Interviewer: The target is a bacterial 6-carboxy-5,6,7,8-tetrahydropterin synthase: MTTSATFSSAHRLHNPSRDEEWNRAVFGKCNNPHGHGHTYGLEVTVEGPIDPEKGWVLDFSELKKIVSERIVKKCDCRNLNTDVDFLEGAIPTAEILAIRFWDELAPRVAPGRLVELVLHETERNKVVYRGGA

The starting binder is a nanobody: DVQLQESGGGLVQAGGSLRLSCAASGSISSIEYMGWWRQAPGKEREFVARISRKGTTYLADSVKGRFTISIDSAENTLALQMNRLKPEDTAVYYCFALSSRAYWGQGTQVTVSS

Folding the sequences together gives this model.
Amino acid sequence: MTTSATFSSAHRLHNPSRDEEWNRAVFGKCNNPHGHGHTYGLEVTVEGPIDPEKGWVLDFSELKKIVSERIVKKCDCRNLNTDVDFLEGAIPTAEILAIRFWDELAPRVAPGRLVELVLHETERNKVVYRGGA
Amino acid sequence: DVQLQESGGGLVQAGGSLRLSCAASGSISSIEYMGWWRQAPGKEREFVARISRKGTTYLADSVKGRFTISIDSAENTLALQMNRLKPEDTAVYYCFALSSRAYWGQGTQVTVSS
């Protein structure tokens, strides 16, 4: 099953372990000290039946609730560099966001299997992540 | 914040046993669930087992009857007893903890030789 959500967040791409020249060269305008915003699209695909006798039932409404509570509500209208607990210490690139979102969602949908995350940062930037190599 | 440290991994013959441990420290009073995931080379992470604060357990079908999950509340240590190990159990085993956010350990290698 697949659910989708959107949220709007601010971020700055900045590596504090490197100097200003390195950061400007690597991140360009995304290193602006005042940050910038995106409206992200997130698609979450989960596979596998849930055994009701074991107390594990996951349907579309539960998946939507998990994504909303654990990702959207924490990120929407927030600064990804400072305001999101599971992003502490991370450079909030789309790639790192996808990895961190997977880490938050996968254990919550178990024993269902989190198959794929698709994170749209812009029309031209998307990341597909499947929890592994 | 919660810190997780796995131990007890190693090399074992098929049919053998291992006991994995995960020590939790930091803000552990807010943890609702703890458990184990595993990842074989070139594969996605796979759920193994979890235990709630009240001791309710759930194990993946592939490990039922062979693995037992437990927690020592006095030492804040999660354990996974793995019996009758098979080569397909070879993986890096990750401890996890769930509170308002998810926490993951660094992993411990388990290798089961045929």

Where do they meet?

Designer: Mainly along the target's helical stretch from Trp102 to Arg108 and the following loop. The nanobody's framework covers much of this, while CDR3 also reaches target Arg70, Lys74, Asp85 and Phe86. Numbering is sequential, not an antibody scheme. Every structure and outcome here is computed, with no binding measurements behind it.

Interviewer: What does S100Q do, in CDR3?

Designer: The modelled interface improves, making this the parent sequence, the best so far. Like serine, glutamine hydrogen-bonds to target Arg70 and Lys74 through its backbone. Binder Arg45 gains a backbone bond to target Gly131, but nothing local explains the improvement.

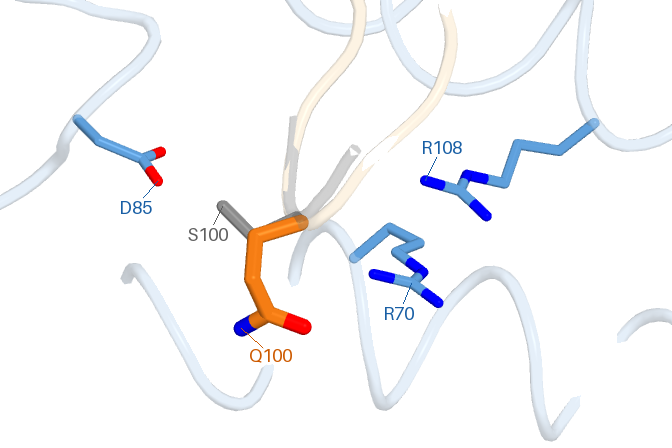
S100Q near target Arg70, Asp85 and Arg108, with the old side chain gray, the new one orange and target residues blue. The close-ups each come from a single predicted structure, whose polar contacts are dashed; the discussion ignores those that don't recur across predictions.

Interviewer: And L98F, in the same loop?

Designer: Predicted binding is sharply reduced. Leucine rests against target Pro107 and Arg108, whereas the variant cannot be placed reliably. A rigid ring may be too bulky here.

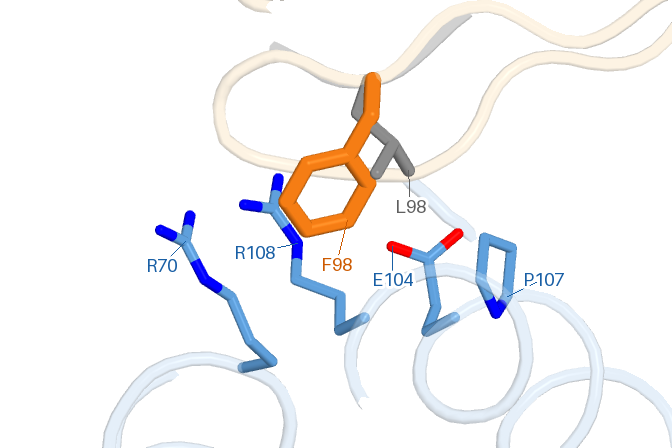
L98F laid onto the parent's pose, near target Pro107 and Arg108.

Interviewer: What about R101K, further along CDR3?

Designer: It is predicted to be very damaging. Arginine lies against target Asp85 and Phe86 and hydrogen-bonds to the Asp85 backbone. With lysine the docking becomes uncertain, so charge alone seems insufficient; arginine's broad, flat tip probably matters.

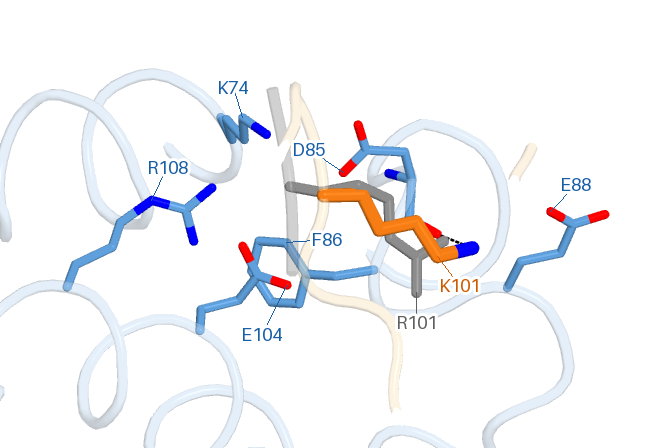
R101K near target Asp85 and Phe86.

Interviewer: How does the CDR3 pair F96I/Q100K fare?

Designer: It ranks higher and becomes the parent sequence. Isoleucine takes over phenylalanine's contact with target Pro107, and lysine keeps the backbone bonds to Arg70 and Lys74. Binder Arg45 gains hydrogen bonds to target Tyr129 and the Gly131 backbone. Neither swap can be credited alone.

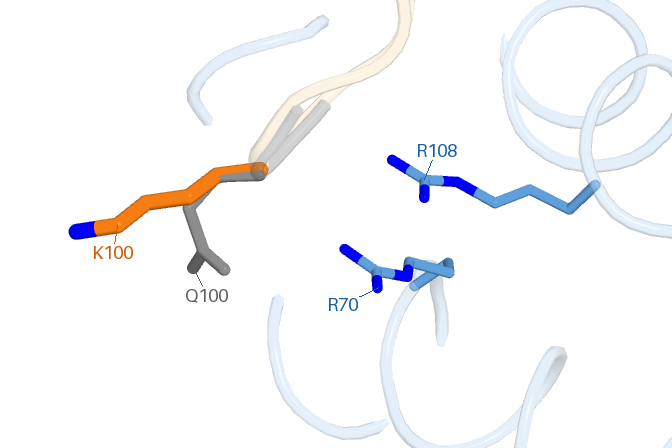
Q100K near target Arg70 and Arg108.

Interviewer: What happens with A102D in CDR3?

Designer: The modelled interface deteriorates badly, leaving no dependable arrangement. Alanine sits against target Glu104 and bonds to it through the backbone. Aspartate would bring extra bulk and a like charge to that acid, and either could hurt.

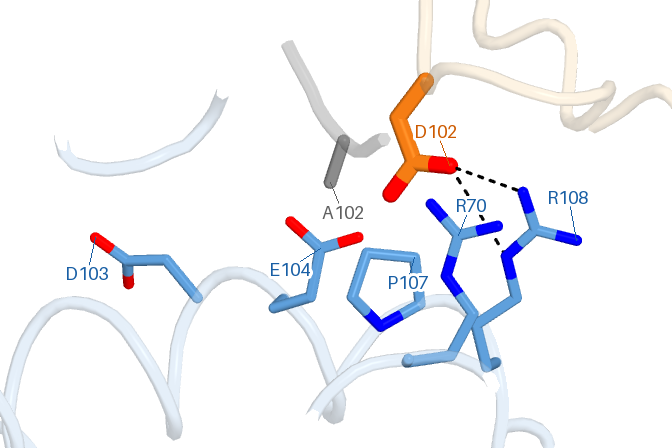
A102D near target Asp103 and Glu104.

Interviewer: And S99A, also in CDR3?

Designer: Predicted binding is essentially unchanged, so the parent stays. The hydrogen bond to target Arg108 comes from the backbone and survives without serine's hydroxyl. Binder Glu32 loses its salt bridge to Arg108 at no evident cost.

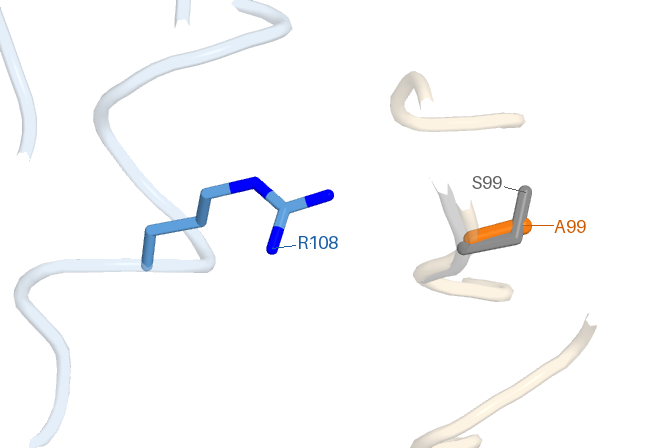
S99A beside target Arg108.

Interviewer: What about Y58E/I96M, spanning CDR2 and CDR3?

Designer: This variant ranks far lower and has no trustworthy placement. In the parent, Tyr58 touches target Lys54 and Pro111, and Ile96 touches Pro107. Losing the aromatic face or the compact branched shape could be responsible; the pair doesn't separate them.

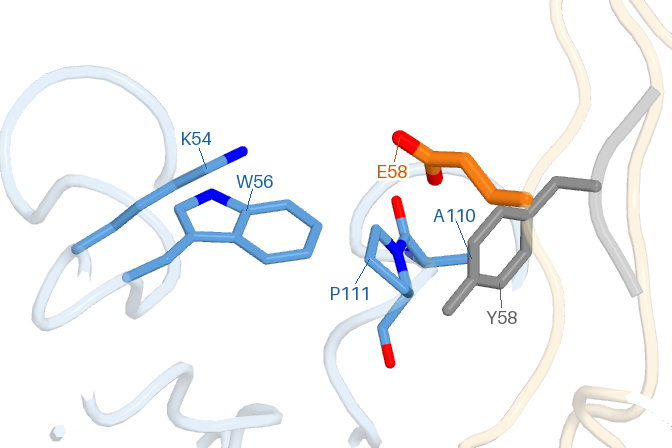
Y58E near target Lys54 and Pro111.

Interviewer: And I96L alone?

Designer: It is predicted to be strongly deleterious. Isoleucine's contact with target Pro107 gives way to an uncertain complex, although leucine is equally large and hydrophobic. Shape may matter, but phenylalanine served here earlier, so branching near the backbone is no strict requirement.

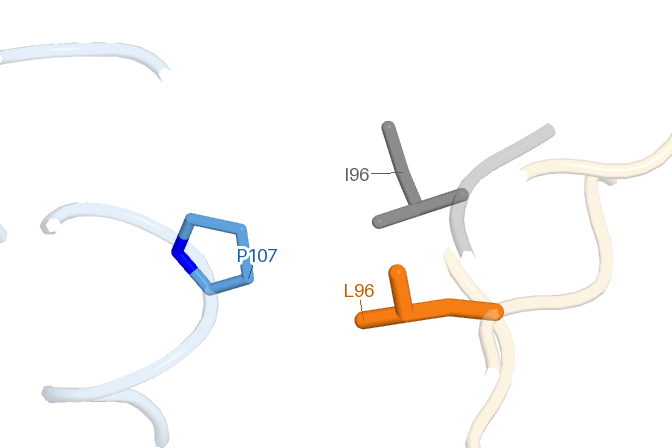
I96L beside target Pro107.

Interviewer: What does R50E do in CDR2?

Designer: Predicted binding is greatly reduced, and the nanobody's position becomes unclear. Arginine donates a hydrogen bond to the backbone of target Ala110. Glutamate cannot donate one and would probably repel the carbonyl oxygen.

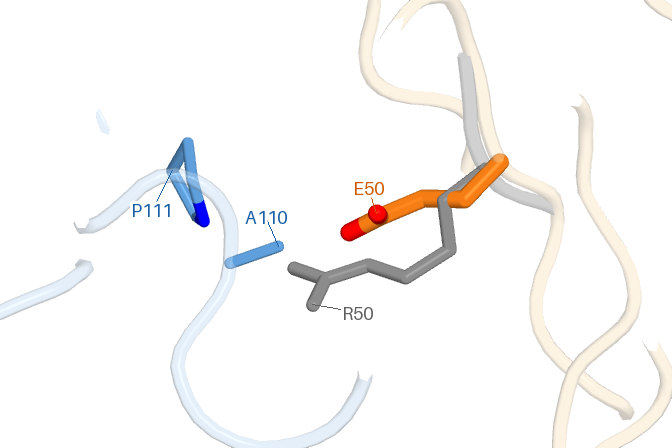
R50E laid onto the parent's pose, near target Ala110 and Pro111.

Interviewer: Back in CDR3, how about S99E/K100E?

Designer: The pair is predicted to be neutral and isn't kept. Both positions retain their backbone bonds. Glu100 adds salt bridges to target Arg70 and Lys74 and leans against the latter, while binder Glu32 loses its bridge to Arg108. The changes may offset each other, or exposed ion pairs may add little.

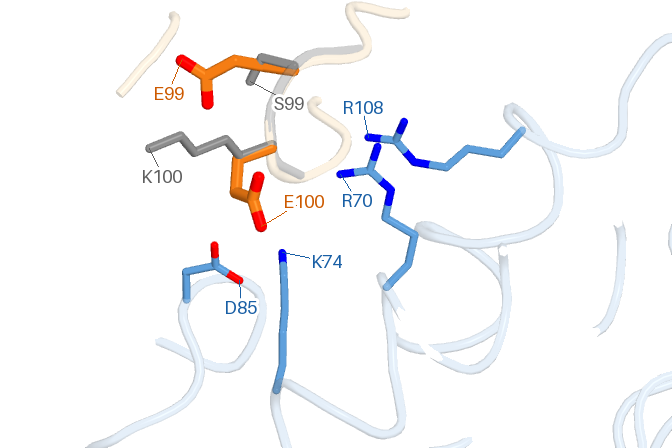
S99E/K100E near target Arg70, Lys74 and Arg108.

Interviewer: And L98D?

Designer: It is predicted to be tolerated, without displacing the parent. Aspartate trades leucine's packing against target Pro107 and Arg108 for salt bridges to Arg70 and Arg108, and binder Ser99 gains a backbone bond to Arg70. Polar contacts apparently compensate for the lost packing.

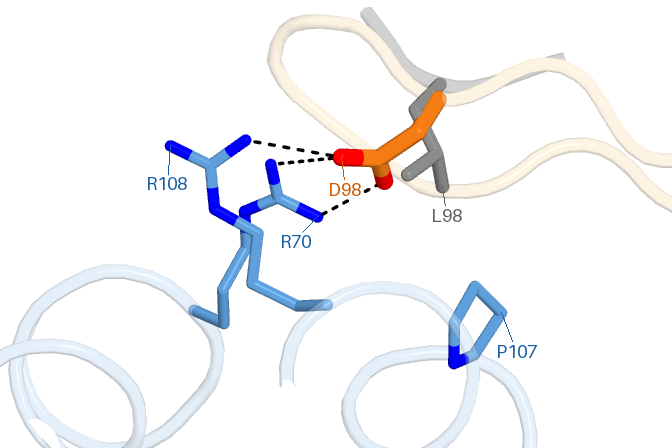
L98D near target Arg70, Pro107 and Arg108.

Interviewer: What comes of K100D/R101Y?

Designer: The modelled interface deteriorates. Asp100 keeps the backbone bonds and adds salt bridges to target Arg70 and Lys74. Tyr101 touches Lys74, Asp85 and Phe86 and hydrogen-bonds to Asp85, but arginine's bond to that residue's backbone disappears, as does binder Arg45's to the target Gly131 backbone. Given the lysine result, I suspect the loss of Arg101, though this variant doesn't isolate it.

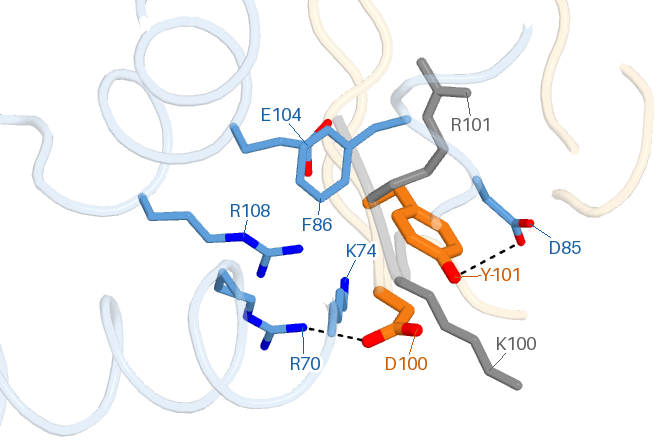
K100D/R101Y near target Arg70, Lys74, Asp85 and Phe86.

Interviewer: And I96F/A102V?

Designer: Together they are predicted to be severely damaging, with no clear docking geometry. The parent's residues meet target Pro107 and Glu104, respectively. Since earlier designs accommodated Phe96, valine crowding Glu104 is the likelier cause, but that is an inference.

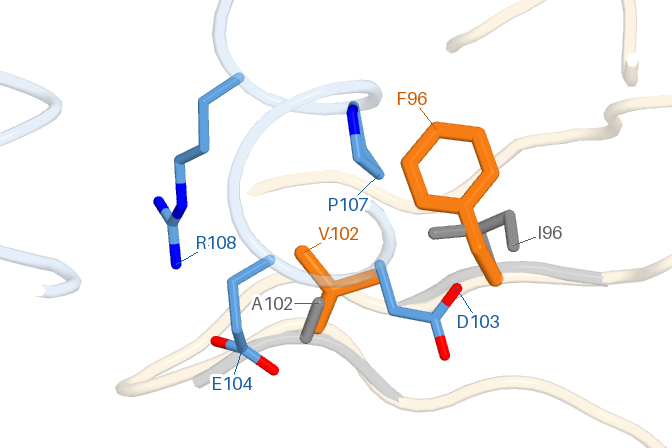
I96F/A102V laid onto the parent's pose, near target Glu104 and Pro107.

Interviewer: How does S99D compare with the parent?

Designer: It ranks about level, so serine stays. The backbone bond to target Arg108 persists, and the new acid forms no salt bridge with it.

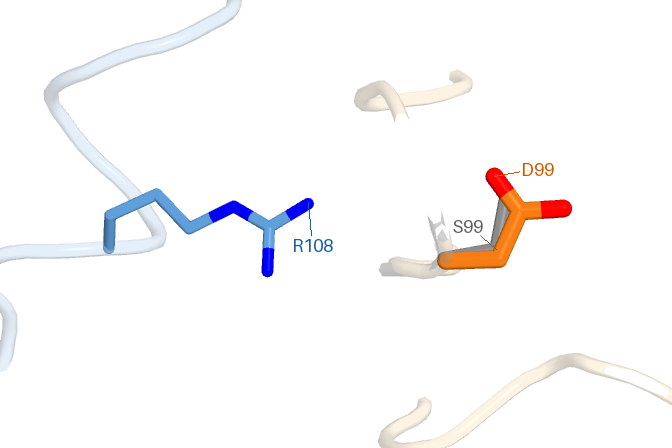
S99D beside target Arg108.

Interviewer: And S99N?

Designer: Predicted binding is practically unchanged, and the swap isn't adopted. The same backbone bond remains, suggesting the side chain matters little. Binder Trp37 picks up a contact with target Ala110, to no apparent benefit.

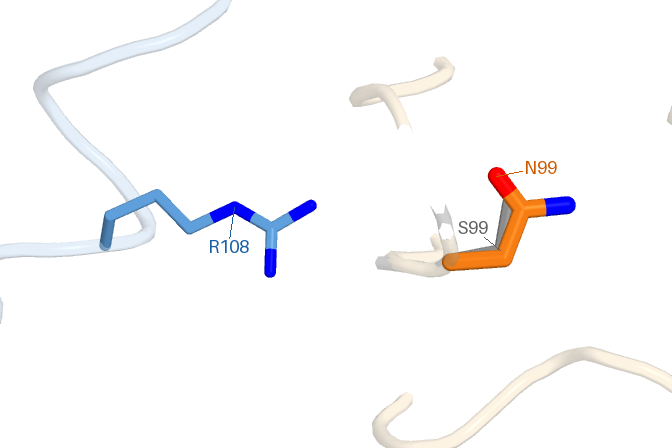
S99N beside target Arg108.

Interviewer: What about R50K in CDR2?

Designer: This swap is predicted to be beneficial and joins the parent sequence. Arginine bonds to the backbone of target Ala110; lysine reaches that of Pro107 as well. Its compact, positive tip may fit better between carbonyls at the helix end, consistent with glutamate's poor showing.

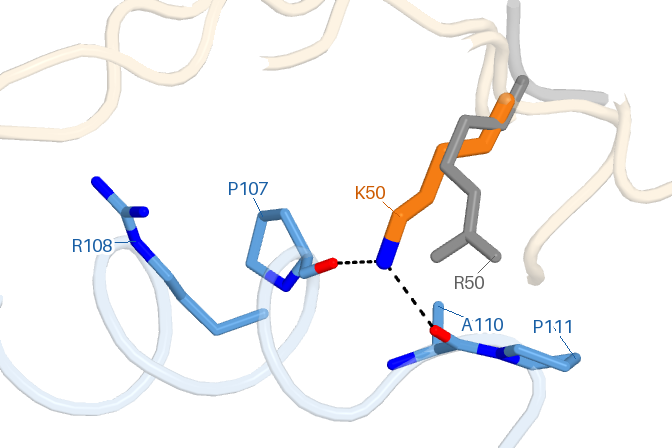
R50K near target Pro107 and Ala110.

Interviewer: What does L98E do?

Designer: It is predicted to be neutral, so leucine remains. Glutamate preserves the packing against target Pro107 and Arg108, presumably through its carbon stem, and adds a salt bridge to Arg108 without a net gain.

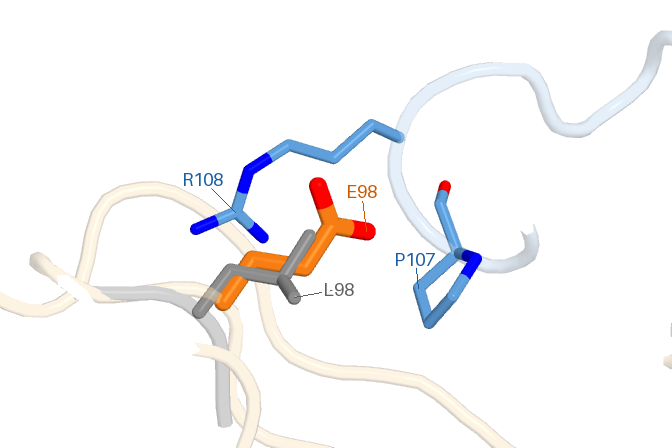
L98E near target Pro107 and Arg108.

Interviewer: And E32D, in CDR1?

Designer: The modelled interface holds steady, and the parent is retained. The shorter acid still forms the salt bridge to target Arg108, so either length seems adequate.

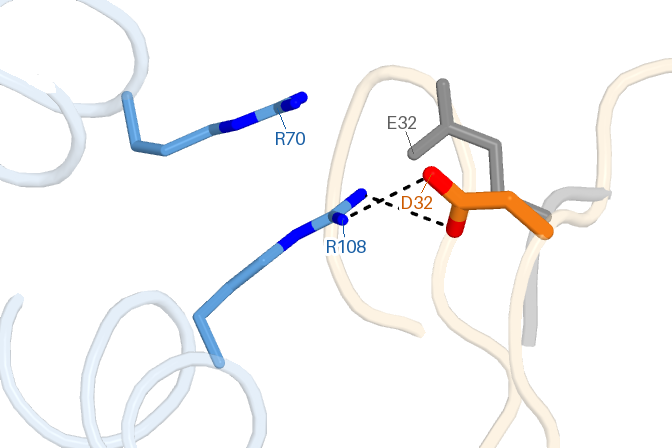
E32D near target Arg70 and Arg108.

Interviewer: Which design is best overall?

Designer: The one carrying R50K/F96I/S100K. It ranks far higher than the start, and its interface is predicted with confidence: DVQLQESGGGLVQAGGSLRLSCAASGSISSIEYMGWWRQAPGKEREFVAKISRKGTTYLADSVKGRFTISIDSAENTLALQMNRLKPEDTAVYYCIALSKRAYWGQGTQVTVSS

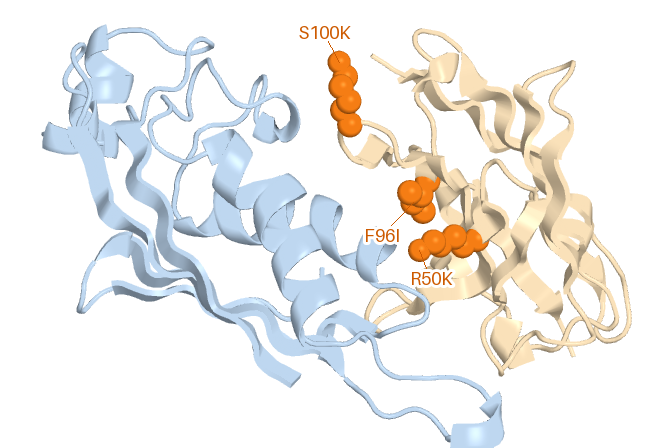
The final complex, with the target pale blue, the binder pale orange and side chains that differ from the start as orange spheres.

Interviewer: So what does this target want from a binder?

Designer: The predictions favor close hydrophobic cover around target Trp102, Pro107, Ala110 and Pro111. Binder Trp37, Phe47, Tyr58, Ile96 and Trp104 supply it, flanked by salt bridges from Glu44 to target Arg113 and Arg45 to target Asp103. Of these binder positions, only 58 and 96 are varied, and 58 never alone.

They also favor lysine at binder position 50 for the target's backbone carbonyls, arginine at 101 against target Asp85 and Phe86, and little alanine at 102 beside target Glu104. Position 98 accepts leucine or an acid, and 32 accepts either acid. Positions 99 and 100 bond mainly through their backbones and allow varied side chains; extra salt bridges to the target's basic patch bring no predicted gain.

The swaps to avoid are glutamate at 50, phenylalanine at 98, aspartate and probably other larger residues at 102, and even the conservative-looking leucine at 96 or lysine at 101.